The target is the iron-regulated protein FrpC from Pseudomonas savastanoi: MIHGGGGNDTFIFNAGYGYLEIDNAYSAGEAPILKFGVGITAASLTVTTTPSGNSLIITDGIEGDQVVLDYSLLYPNNGVKQIQFSDGSNMTDSQLIDLIGINSHENVVDHVS

The starting binder is a nanobody, numbered sequentially along its chain: QVQLQESGGGLVQAGDSLRLSCTTSGSTASDYNFGWFRQAPGEEREFGASIRWDDRTLYADSVKGRFTISRDNAKNTVYLQMNSLKAEDTAVYYCAAVDPSGKYYDDKYDYWGQGTQVTVSS

Predicted structure:
């Protein structure tokens, strides 16, 4: 578990890290970031919730890897404001919430593009 | 200081629809997170649906596609529209709320109503 002290922190999650729980309450106007390392893309993420519906759970398709954003669904300023990927792309906390229940492993990757 | 009152429960047939209401008082409820939870006899209370201060919604898998949570801030009321009801939806339904402007280390709602019974017969 990592306790954030607020502010504009950046949390790093590299492939194969394992379990990471982020307990981070921040002020309005701050924009803490969760940065994923090489090998983790938006398409590789699965986003679910804890059974209470209060916290986000992010997995990257690698066995044992899991990020929990404590109370991120209950409070607008808990967890992180932005997700960043090693390719320079990003995702907002709102876009992360929109992924709940969407299995990124089964997105349209098998279809002729 | 927020008080919640559920209404709209009752006895219905499988396949019917029912709308629950949760009226808030004691402070401005427009900025709160709301959830509907349910508890069947002999079961633990389970999450059903929630609506956030930003109007995003979340549903348990068991109700997704059948239940819709919504909010009317002018009436200080949160609704649960329950369609295609099944016998397994029989439960006491609780409205719950939490003030999202706080910072907490617990993953629980602070305010709860007394519950309204929904009974779905075959």
């Amino acid at each position: 578990m990592i306790h954030g002290g607020g502010g504009n922190d950046t949390f790093i999650f590299n492939a194969g890290y394992g379990y990471l729980e982020i307990d981070n309450a921040y002020s309005a106007g701050e924009a803490p970031i969760l940065k994923f390392g090489v090998g983790i893309t938006a398409a590789s993420l699965t986003v679910t919730t804890t059974p209470s519906g209060n916290s986000l759970i992010i997995t990257d398709g690698i066995e044992g890897d899991q990020v929990v954003l404590d109370y991120s669904l209950l409070y607008p300023n808990n967890g992180v404001k932005q997700i960043q990927f090693s390719d320079g792309s990003n995702m907002t906390d709102s876009q992360l919430i929109d992924l709940i229940g969407i299995n990124s492993h089964e997105n349209v990757v098998d279809h002729v593009s | 200081q927020v008080q919640l009152q559920e209404s709209g429960g009752g006895l219905v047939q499988a396949g019917d629809s029912l709308r629950l209401s949760c009226t808030t008082s004691g402070s401005t409820a427009s900025d709160y997170n709301f959830g509907w939870f349910r508890q069947a006899p002999g079961e633990e209370r389970e999450f059903g649906a929630s609506i956030r201060w930003d109007d995003r919604t979340l549903y348990a898998d068991s109700v997704k596609g059948r239940f819709t949570i919504s909010r009317d801030n002018a009436k200080n009321t949160v609704y649960l529209q329950m369609n295609s009801l099944k016998a397994e939806d029989t439960a006491v339904y609780y409205c719950a709320a939490v003030d999202p402007s706080g910072k907490y280390y617990d993953d629980k709602y602070d305010y709860w109503g007394q519950g309204t019974q929904v009974t779905v017969s075959s």

All structures and binding effects here come from prediction, and none has been measured in a lab.

## Mutant 1

In W53V+Y104S+K108H, the binder's W53 (CDR2) starts out against target L74, Y75 and P76. In CDR3, Y104 grazes target Y71, Y75 and N78, and K108 grazes L74. With these mutations, the binder is predicted to bind less tightly. The model cannot place it reliably, perhaps because valine covers much less of that hydrophobic patch than tryptophan. The starting design remains the template.

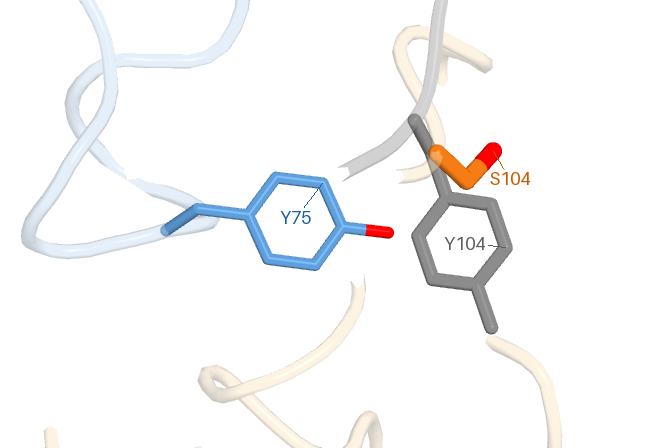
Y104S near target Y75, with the old side chain gray, the new one orange and the target blue. Dashes in these pictures mark polar contacts in a single prediction; the text goes by what most predictions agree on, which may be fewer bonds.

## Mutant 2

N33K+D99E changes CDR1's N33, which hydrogen-bonds to the target's L74 backbone, and CDR3's D99, which brushes target Y75. The predicted effect on binding is detrimental, and no dependable pose emerges. A long, charged lysine may fit poorly beside leucine, though D99E could also contribute.

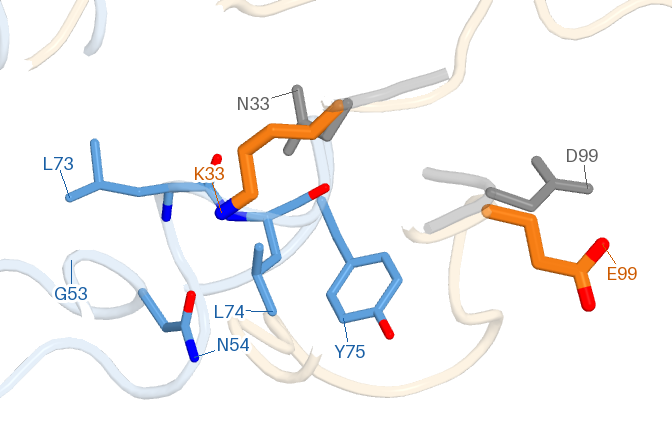
N33K and D99E overlaid on the template's pose, with target L73, L74 and Y75.

## Mutant 3

W53Y+R56F alters two CDR2 residues. W53 covers target L74 to P76, while R56 lies against target S94 and I97 and forms a salt bridge with D98. The pair produces weaker predicted binding, with an uncertain placement. Phenylalanine cannot form that salt bridge, but neither mutation can be blamed individually.

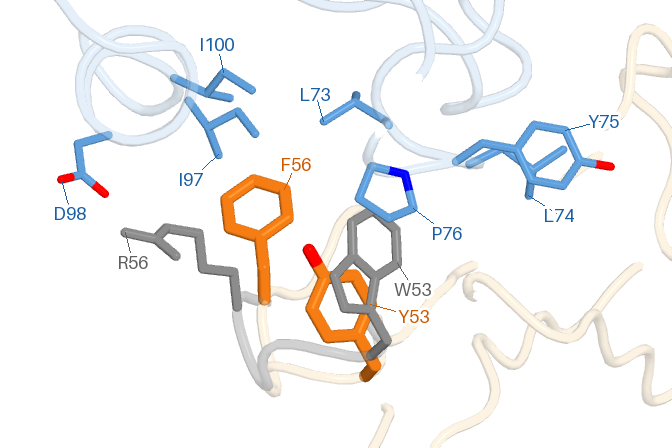
R56F and W53Y with target L73 to P76, I97, D98 and I100.

## Mutant 4

N33T+P100Q replaces N33, with its hydrogen bond to target L74, and CDR3's P100, which skims target L74 to P76. This binder should, by prediction, hold on about as tightly as the template. T33 only grazes L74, while Q100 rests on target P76. Either the hydrogen bond is dispensable or the new contact offsets it. The template stays.

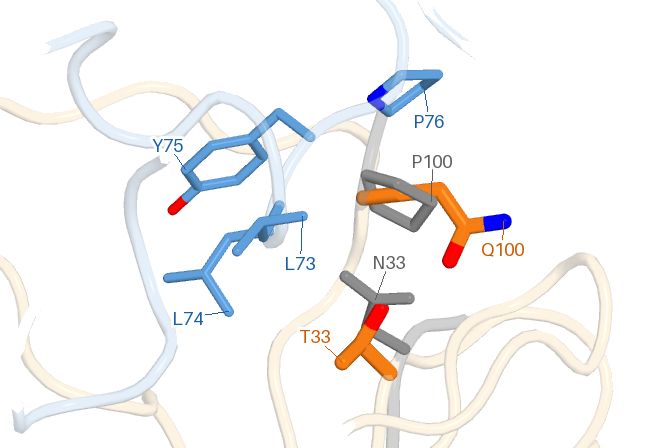
P100Q and N33T beside target L73 to P76.

## Mutant 5

R56A+V98Y+K103Y involves the salt-bridging R56 and two CDR3 residues: V98, lightly touching target L74 and Y75, and K103, which has no stable contact. The computed effect on binding is unfavorable, and the pose is unresolved. Alanine gives up arginine's reach and charge, and tyrosine at 98 may crowd the target loop.

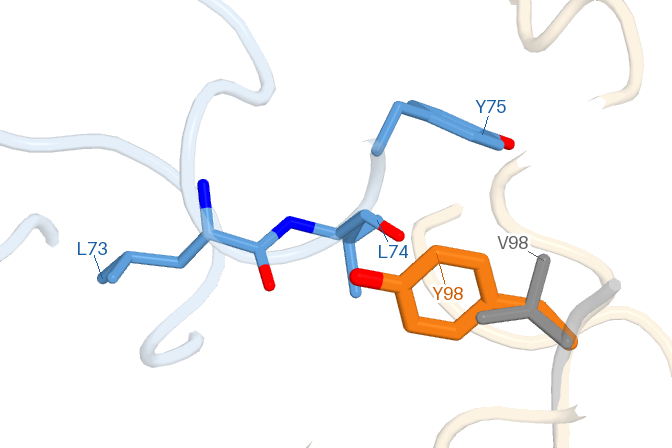
V98Y superimposed on the template's pose, with target L73, L74 and Y75.

## Mutant 6

D99T+D107E changes two CDR3 aspartates. D99 brushes target Y75, while D107 sits against target Y71 and makes a backbone hydrogen bond to N54. The result is weaker modelled binding, without a trustworthy pose. Glutamate keeps the charge at 107, so its extra length may matter, unless D99T is responsible.

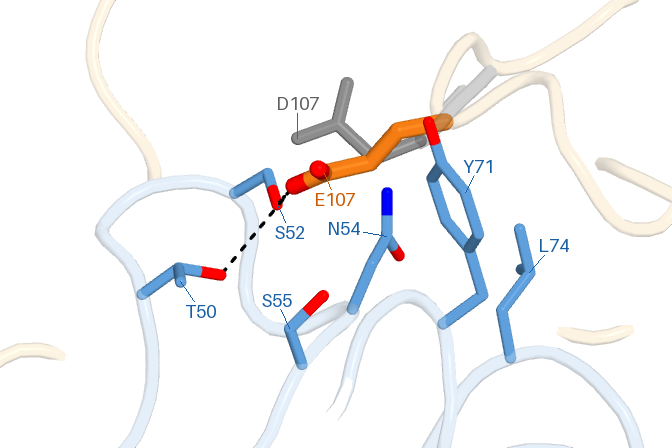
D107E among target S52, N54, Y71 and L74.

## Mutant 7

R56F+Y104G replaces the arginine paired with target D98 and the tyrosine skimming target Y71, Y75 and N78. Following these mutations, the binder is expected to bind more tightly, and it becomes the template.

F56 lies on target I97 and I100, trading the salt bridge for hydrophobic packing. G104 makes a backbone hydrogen bond to target N78, and binder K103 and Y105 reach target S27 and A25, respectively. Binder R52 loses its hydrogen bond to target L73. Since R56F also appears in mutant 3, a reasonable inference is that glycine helps by letting CDR3 settle differently.

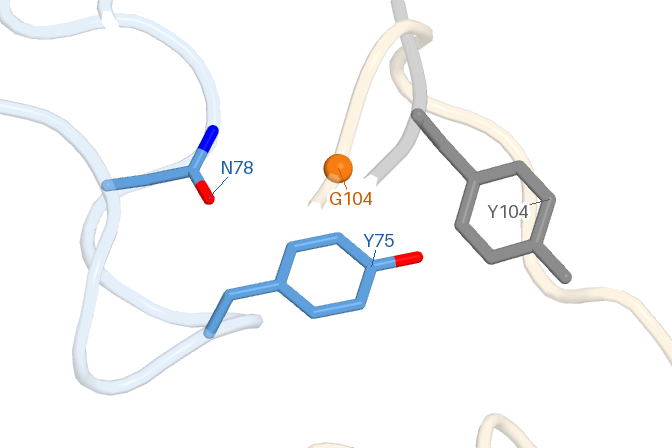
Y104G with target Y75 and N78.

## Mutant 8

S101D+Y105S+K108P lies wholly in CDR3. Y105 rests on target A25, while S101 and K108 have no lasting contact. The predicted effect on binding is about neutral. S105 makes a backbone hydrogen bond to target Y71, P108 and W53 gain packing on target L74, and D101 stays free. Binder K103 and G104 lose their bonds to target S27 and N78, so gains and losses may cancel. Mutant 7 remains the template.

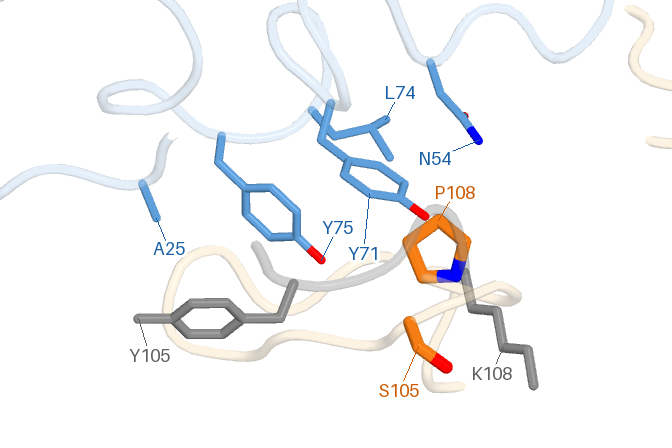
K108P and Y105S with target A25, N54, Y71 and L74.

## Mutant 9

For W53Y+K103V, the template's W53 lies on target P76, and K103 touches target A25 and S27, hydrogen-bonding to the latter. These mutations produce tighter predicted binding, and both are carried forward.

Y53 keeps the ring against P76, and V103 meets target A25 and N77. Binder R52 regains its hydrogen bond to the target's L73 backbone, while V98 now packs against target L74. The smaller side chains may permit a closer fit. W53Y and R56F, unfavorable together in mutant 3, now coexist, so the CDR3 context seems to matter.

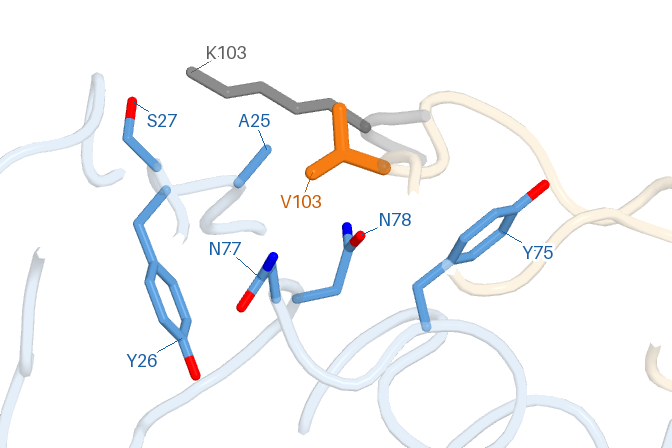
K103V near target A25, S27, Y75 and N77.

## Mutant 10

N33V+L58I changes N33, still hydrogen-bonded to target L74, and CDR2's L58, which sits on target T49 and G53. The binder is predicted to bind about as tightly as the template, which stays. V33 packs against L74, and I58 against T49 and L73. These hydrophobic matches may be offset by what slips: binder V98 leaves target L74, V103 leaves N77, and D107 loses a hydrogen bond to S52.

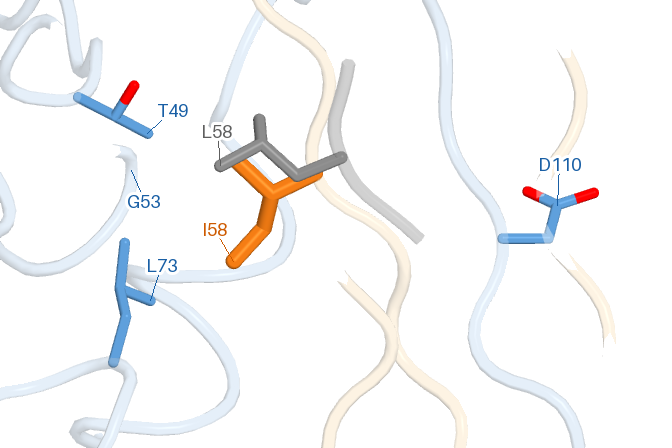
L58I with target T49, G53 and L73.

## Mutant 11

In Y53V+D55L+D106Y, Y53 starts on target P76, CDR2's D55 has no steady partner, and CDR3's D106 grazes target Y71. The computed effect on binding is strongly detrimental, leaving no reliable pose. As in mutant 1, valine removes the aromatic ring at 53, though losing either aspartate could matter too.

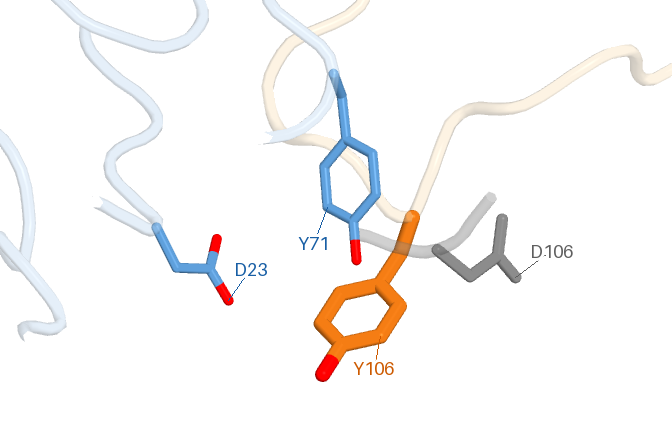
D106Y overlaid on the template's pose, with target D23 and Y71.

## Mutant 12

D99N+D106N neutralizes two aspartates that only skim target Y75 and Y71, respectively. What it produces is much weaker predicted binding, with no settled placement. Such light contacts do not explain the drop. One of these charges may help shape CDR3.

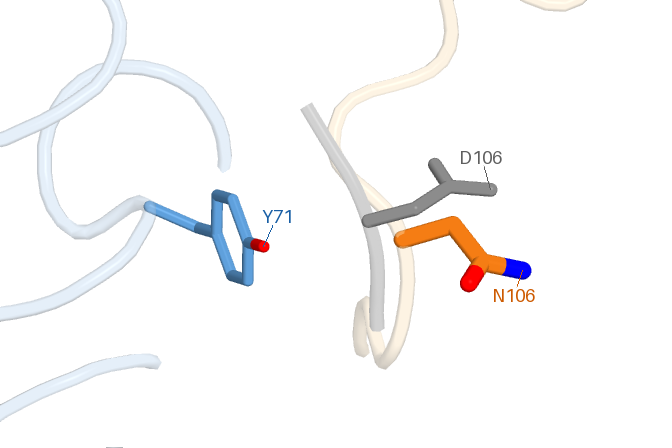
D106N beside target Y71.

## Mutant 13

F56L+L58G+V103N+D106Q changes F56 (on target L73, I97 and I100), L58 (on T49 and G53), V103 (on A25 and N77) and D106 (grazing Y71). The binder is expected to bind far less tightly, and its pose is uncertain. Stripping hydrophobic surface from CDR2 is a plausible cause, but D106 is also gone again.

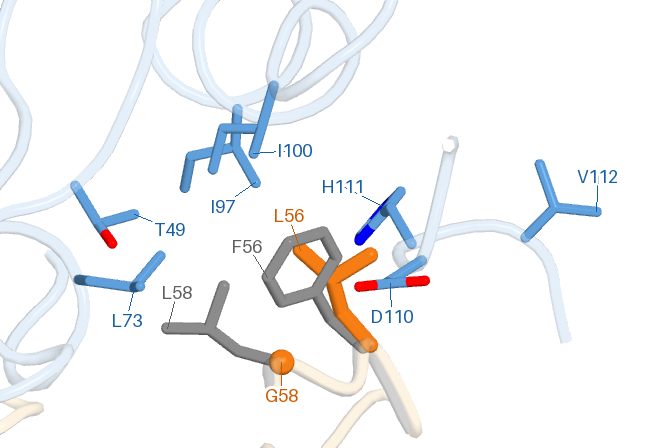
F56L and L58G laid onto the template's pose, with target T49, L73, I97 and I100.

## Mutant 14

N33V+L58I+S101D revisits N33, bonded to the target's L74 backbone, and L58, on target T49 and G53. It adds S101, which now brushes target N77. The predicted effect on binding is favorable, making this the template.

V33 again packs on L74 and I58 on T49 and L73, while binder V103 loses its packing on target A25 and N77, and R52 its packing on L73. Only S101D separates this from mutant 10, so it makes the difference here. Yet D101 has no stable target contact, and mutant 8 gains nothing with it, suggesting an indirect effect that depends on context.

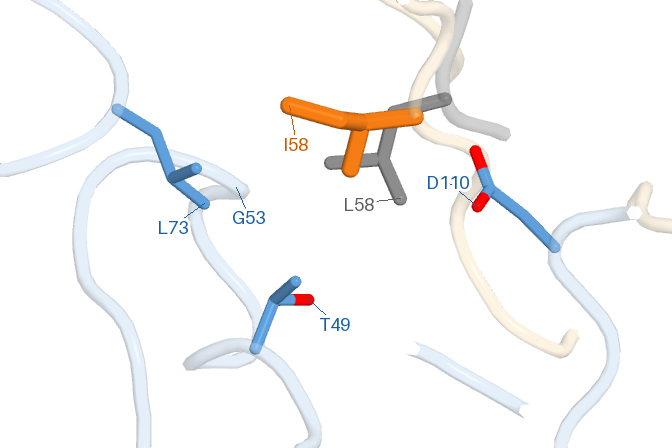
L58I alongside target T49, G53 and L73.

## Mutant 15

F56M+I58K replaces F56, lying on target I97 and I100, and I58, lying on target T49 and L73. The pair yields much weaker modelled binding and no credible pose. Putting lysine's charge against L73 is a likely cost, and methionine may replace the flat ring poorly.

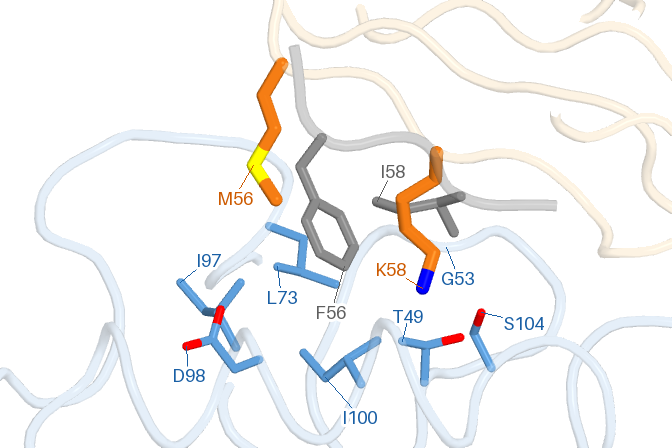
I58K and F56M with target T49, L73, I97 and I100.

## Mutant 16

F56R+D99N+Y105S+K108P changes F56 (on target I97 and I100), D99 (brushing Y75), Y105 (without a steady contact) and K108 (now against Y71 and L74). Following these mutations, the binder is predicted to bind more tightly, and all four enter the template.

R56 recovers its packing on target S94 and I97 and its salt bridge with D98. P108 sits on target L74 and may stiffen CDR3, while N99 and S105 make only glancing contact. The salt bridge is an attractive explanation, but it is not tested alone. That D99N is tolerated here points to D106N as the likelier problem in mutant 12.

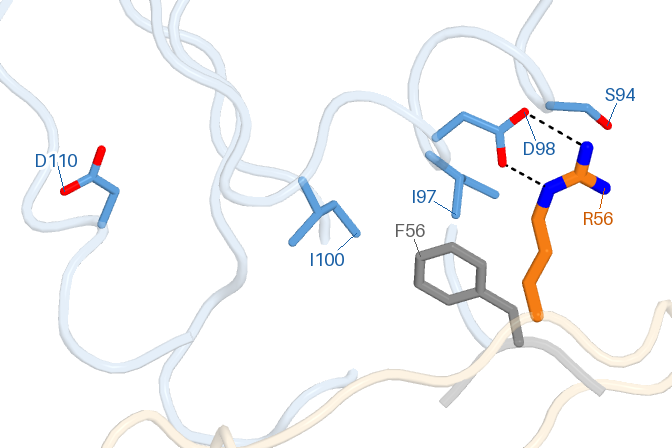
F56R with target S94, I97, D98 and I100.

## Mutant 17

V33I+R52I+I58V+S105M alters V33 (on target L74), R52 (hydrogen-bonded to the L73 backbone), I58 (on T49 and L73) and S105 (grazing Y71). The computed effect on binding is severely detrimental, and the pose shifts.

I33 keeps target L74, but I52 only packs against L73 and V58 loses T49. Binder V103 also loses a backbone hydrogen bond to target Y75. New contacts, including hydrogen bonds from M105 to target Y71 and R56 to S94, do not compensate. Arginine at 52 may help set the binder's position.

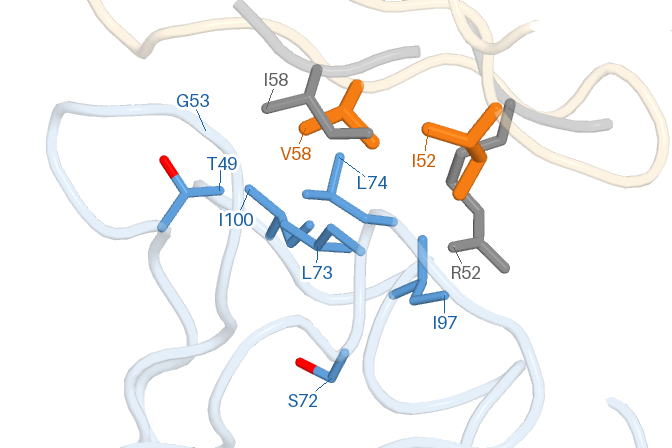
I58V and R52I with target T49, L73, L74 and I97.

## Mutant 18

N99F+D106N+Y109M changes N99 and D106, which skim target Y75 and Y71, and CDR3's Y109, which packs against target L74. It produces far weaker predicted binding. F99 and N106 stay peripheral, and M109 scarcely reaches L74. Binder V98 comes off target Y75, while P108 gains N54. Losing the ring beside L74 is the visible suspect, although D106N recurs too.

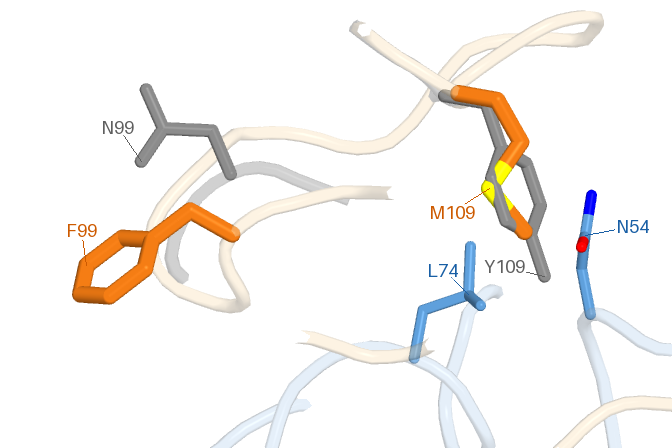
Y109M and N99F with target N54 and L74.

## Mutant 19

I58T+P100N+G102S replaces I58, on target T49 and L73, and CDR3's P100 and G102, both brushing target Y75. The binder is expected to bind much less tightly. T58 keeps T49 but loses L73, N100 rests on target P76, and S102 stays marginal. The smaller, polar threonine probably leaves L73 less covered, and replacing proline and glycine may disturb the loop.

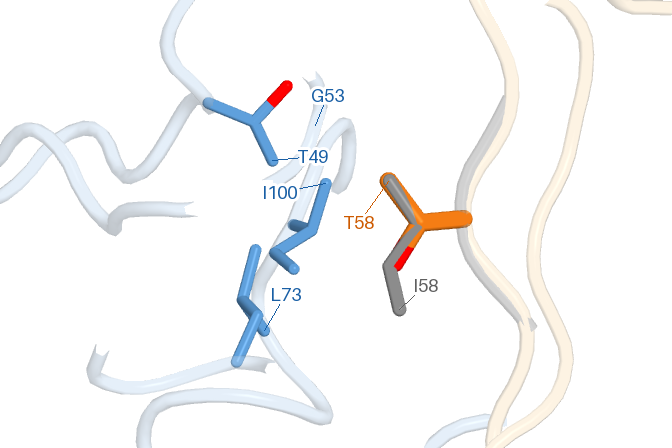
I58T with target T49, G53, L73 and I100.

## What the predictions favor

The best design overall is mutant 16: QVQLQESGGGLVQAGDSLRLSCTTSGSTASDYVFGWFRQAPGEEREFGASIRYDDRTIYADSVKGRFTISRDNAKNTVYLQMNSLKAEDTAVYYCAAVNPDGVGSDDPYDYWGQGTQVTVSS

It carries N33V+W53Y+L58I+D99N+S101D+K103V+Y104G+Y105S+K108P, with the original arginine back at 56. Its interface is modelled confidently, and its predicted binding is far better than the start's.

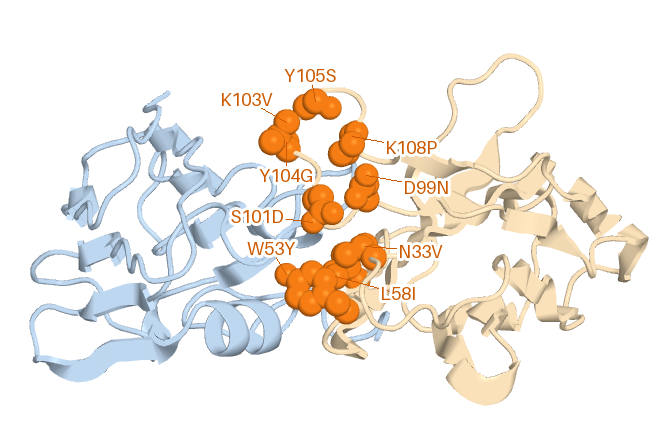
The final complex, with the target pale blue, the binder pale orange and side chains that differ from the start as orange spheres.

The predictions favor a binder that wraps target L73 to P76 in hydrophobic side chains. Binder V33, P108 and Y109 surround L74, V98 meets Y75, and an aromatic residue at 53 covers P76. Leucine or isoleucine suits position 58, by target T49 and L73, and framework F47 rests on target S52 and G53.

Polar contacts complete the fit: binder R52 bonds to the target's L73 backbone, V103's backbone bonds to Y75, and R56 lies along I97 to pair with D98. Phenylalanine at 56 also works in some backgrounds. In CDR3, the favored designs have glycine at 104 and aspartate at 101.

The predictions argue against valine at 53, lysine at 33, smaller or charged residues at 58, and replacing R52, D107 or Y109. Every mutant that replaces D106 also fares much worse, despite its slight contact. All these warnings come from combined mutations, so each is an inference about its position.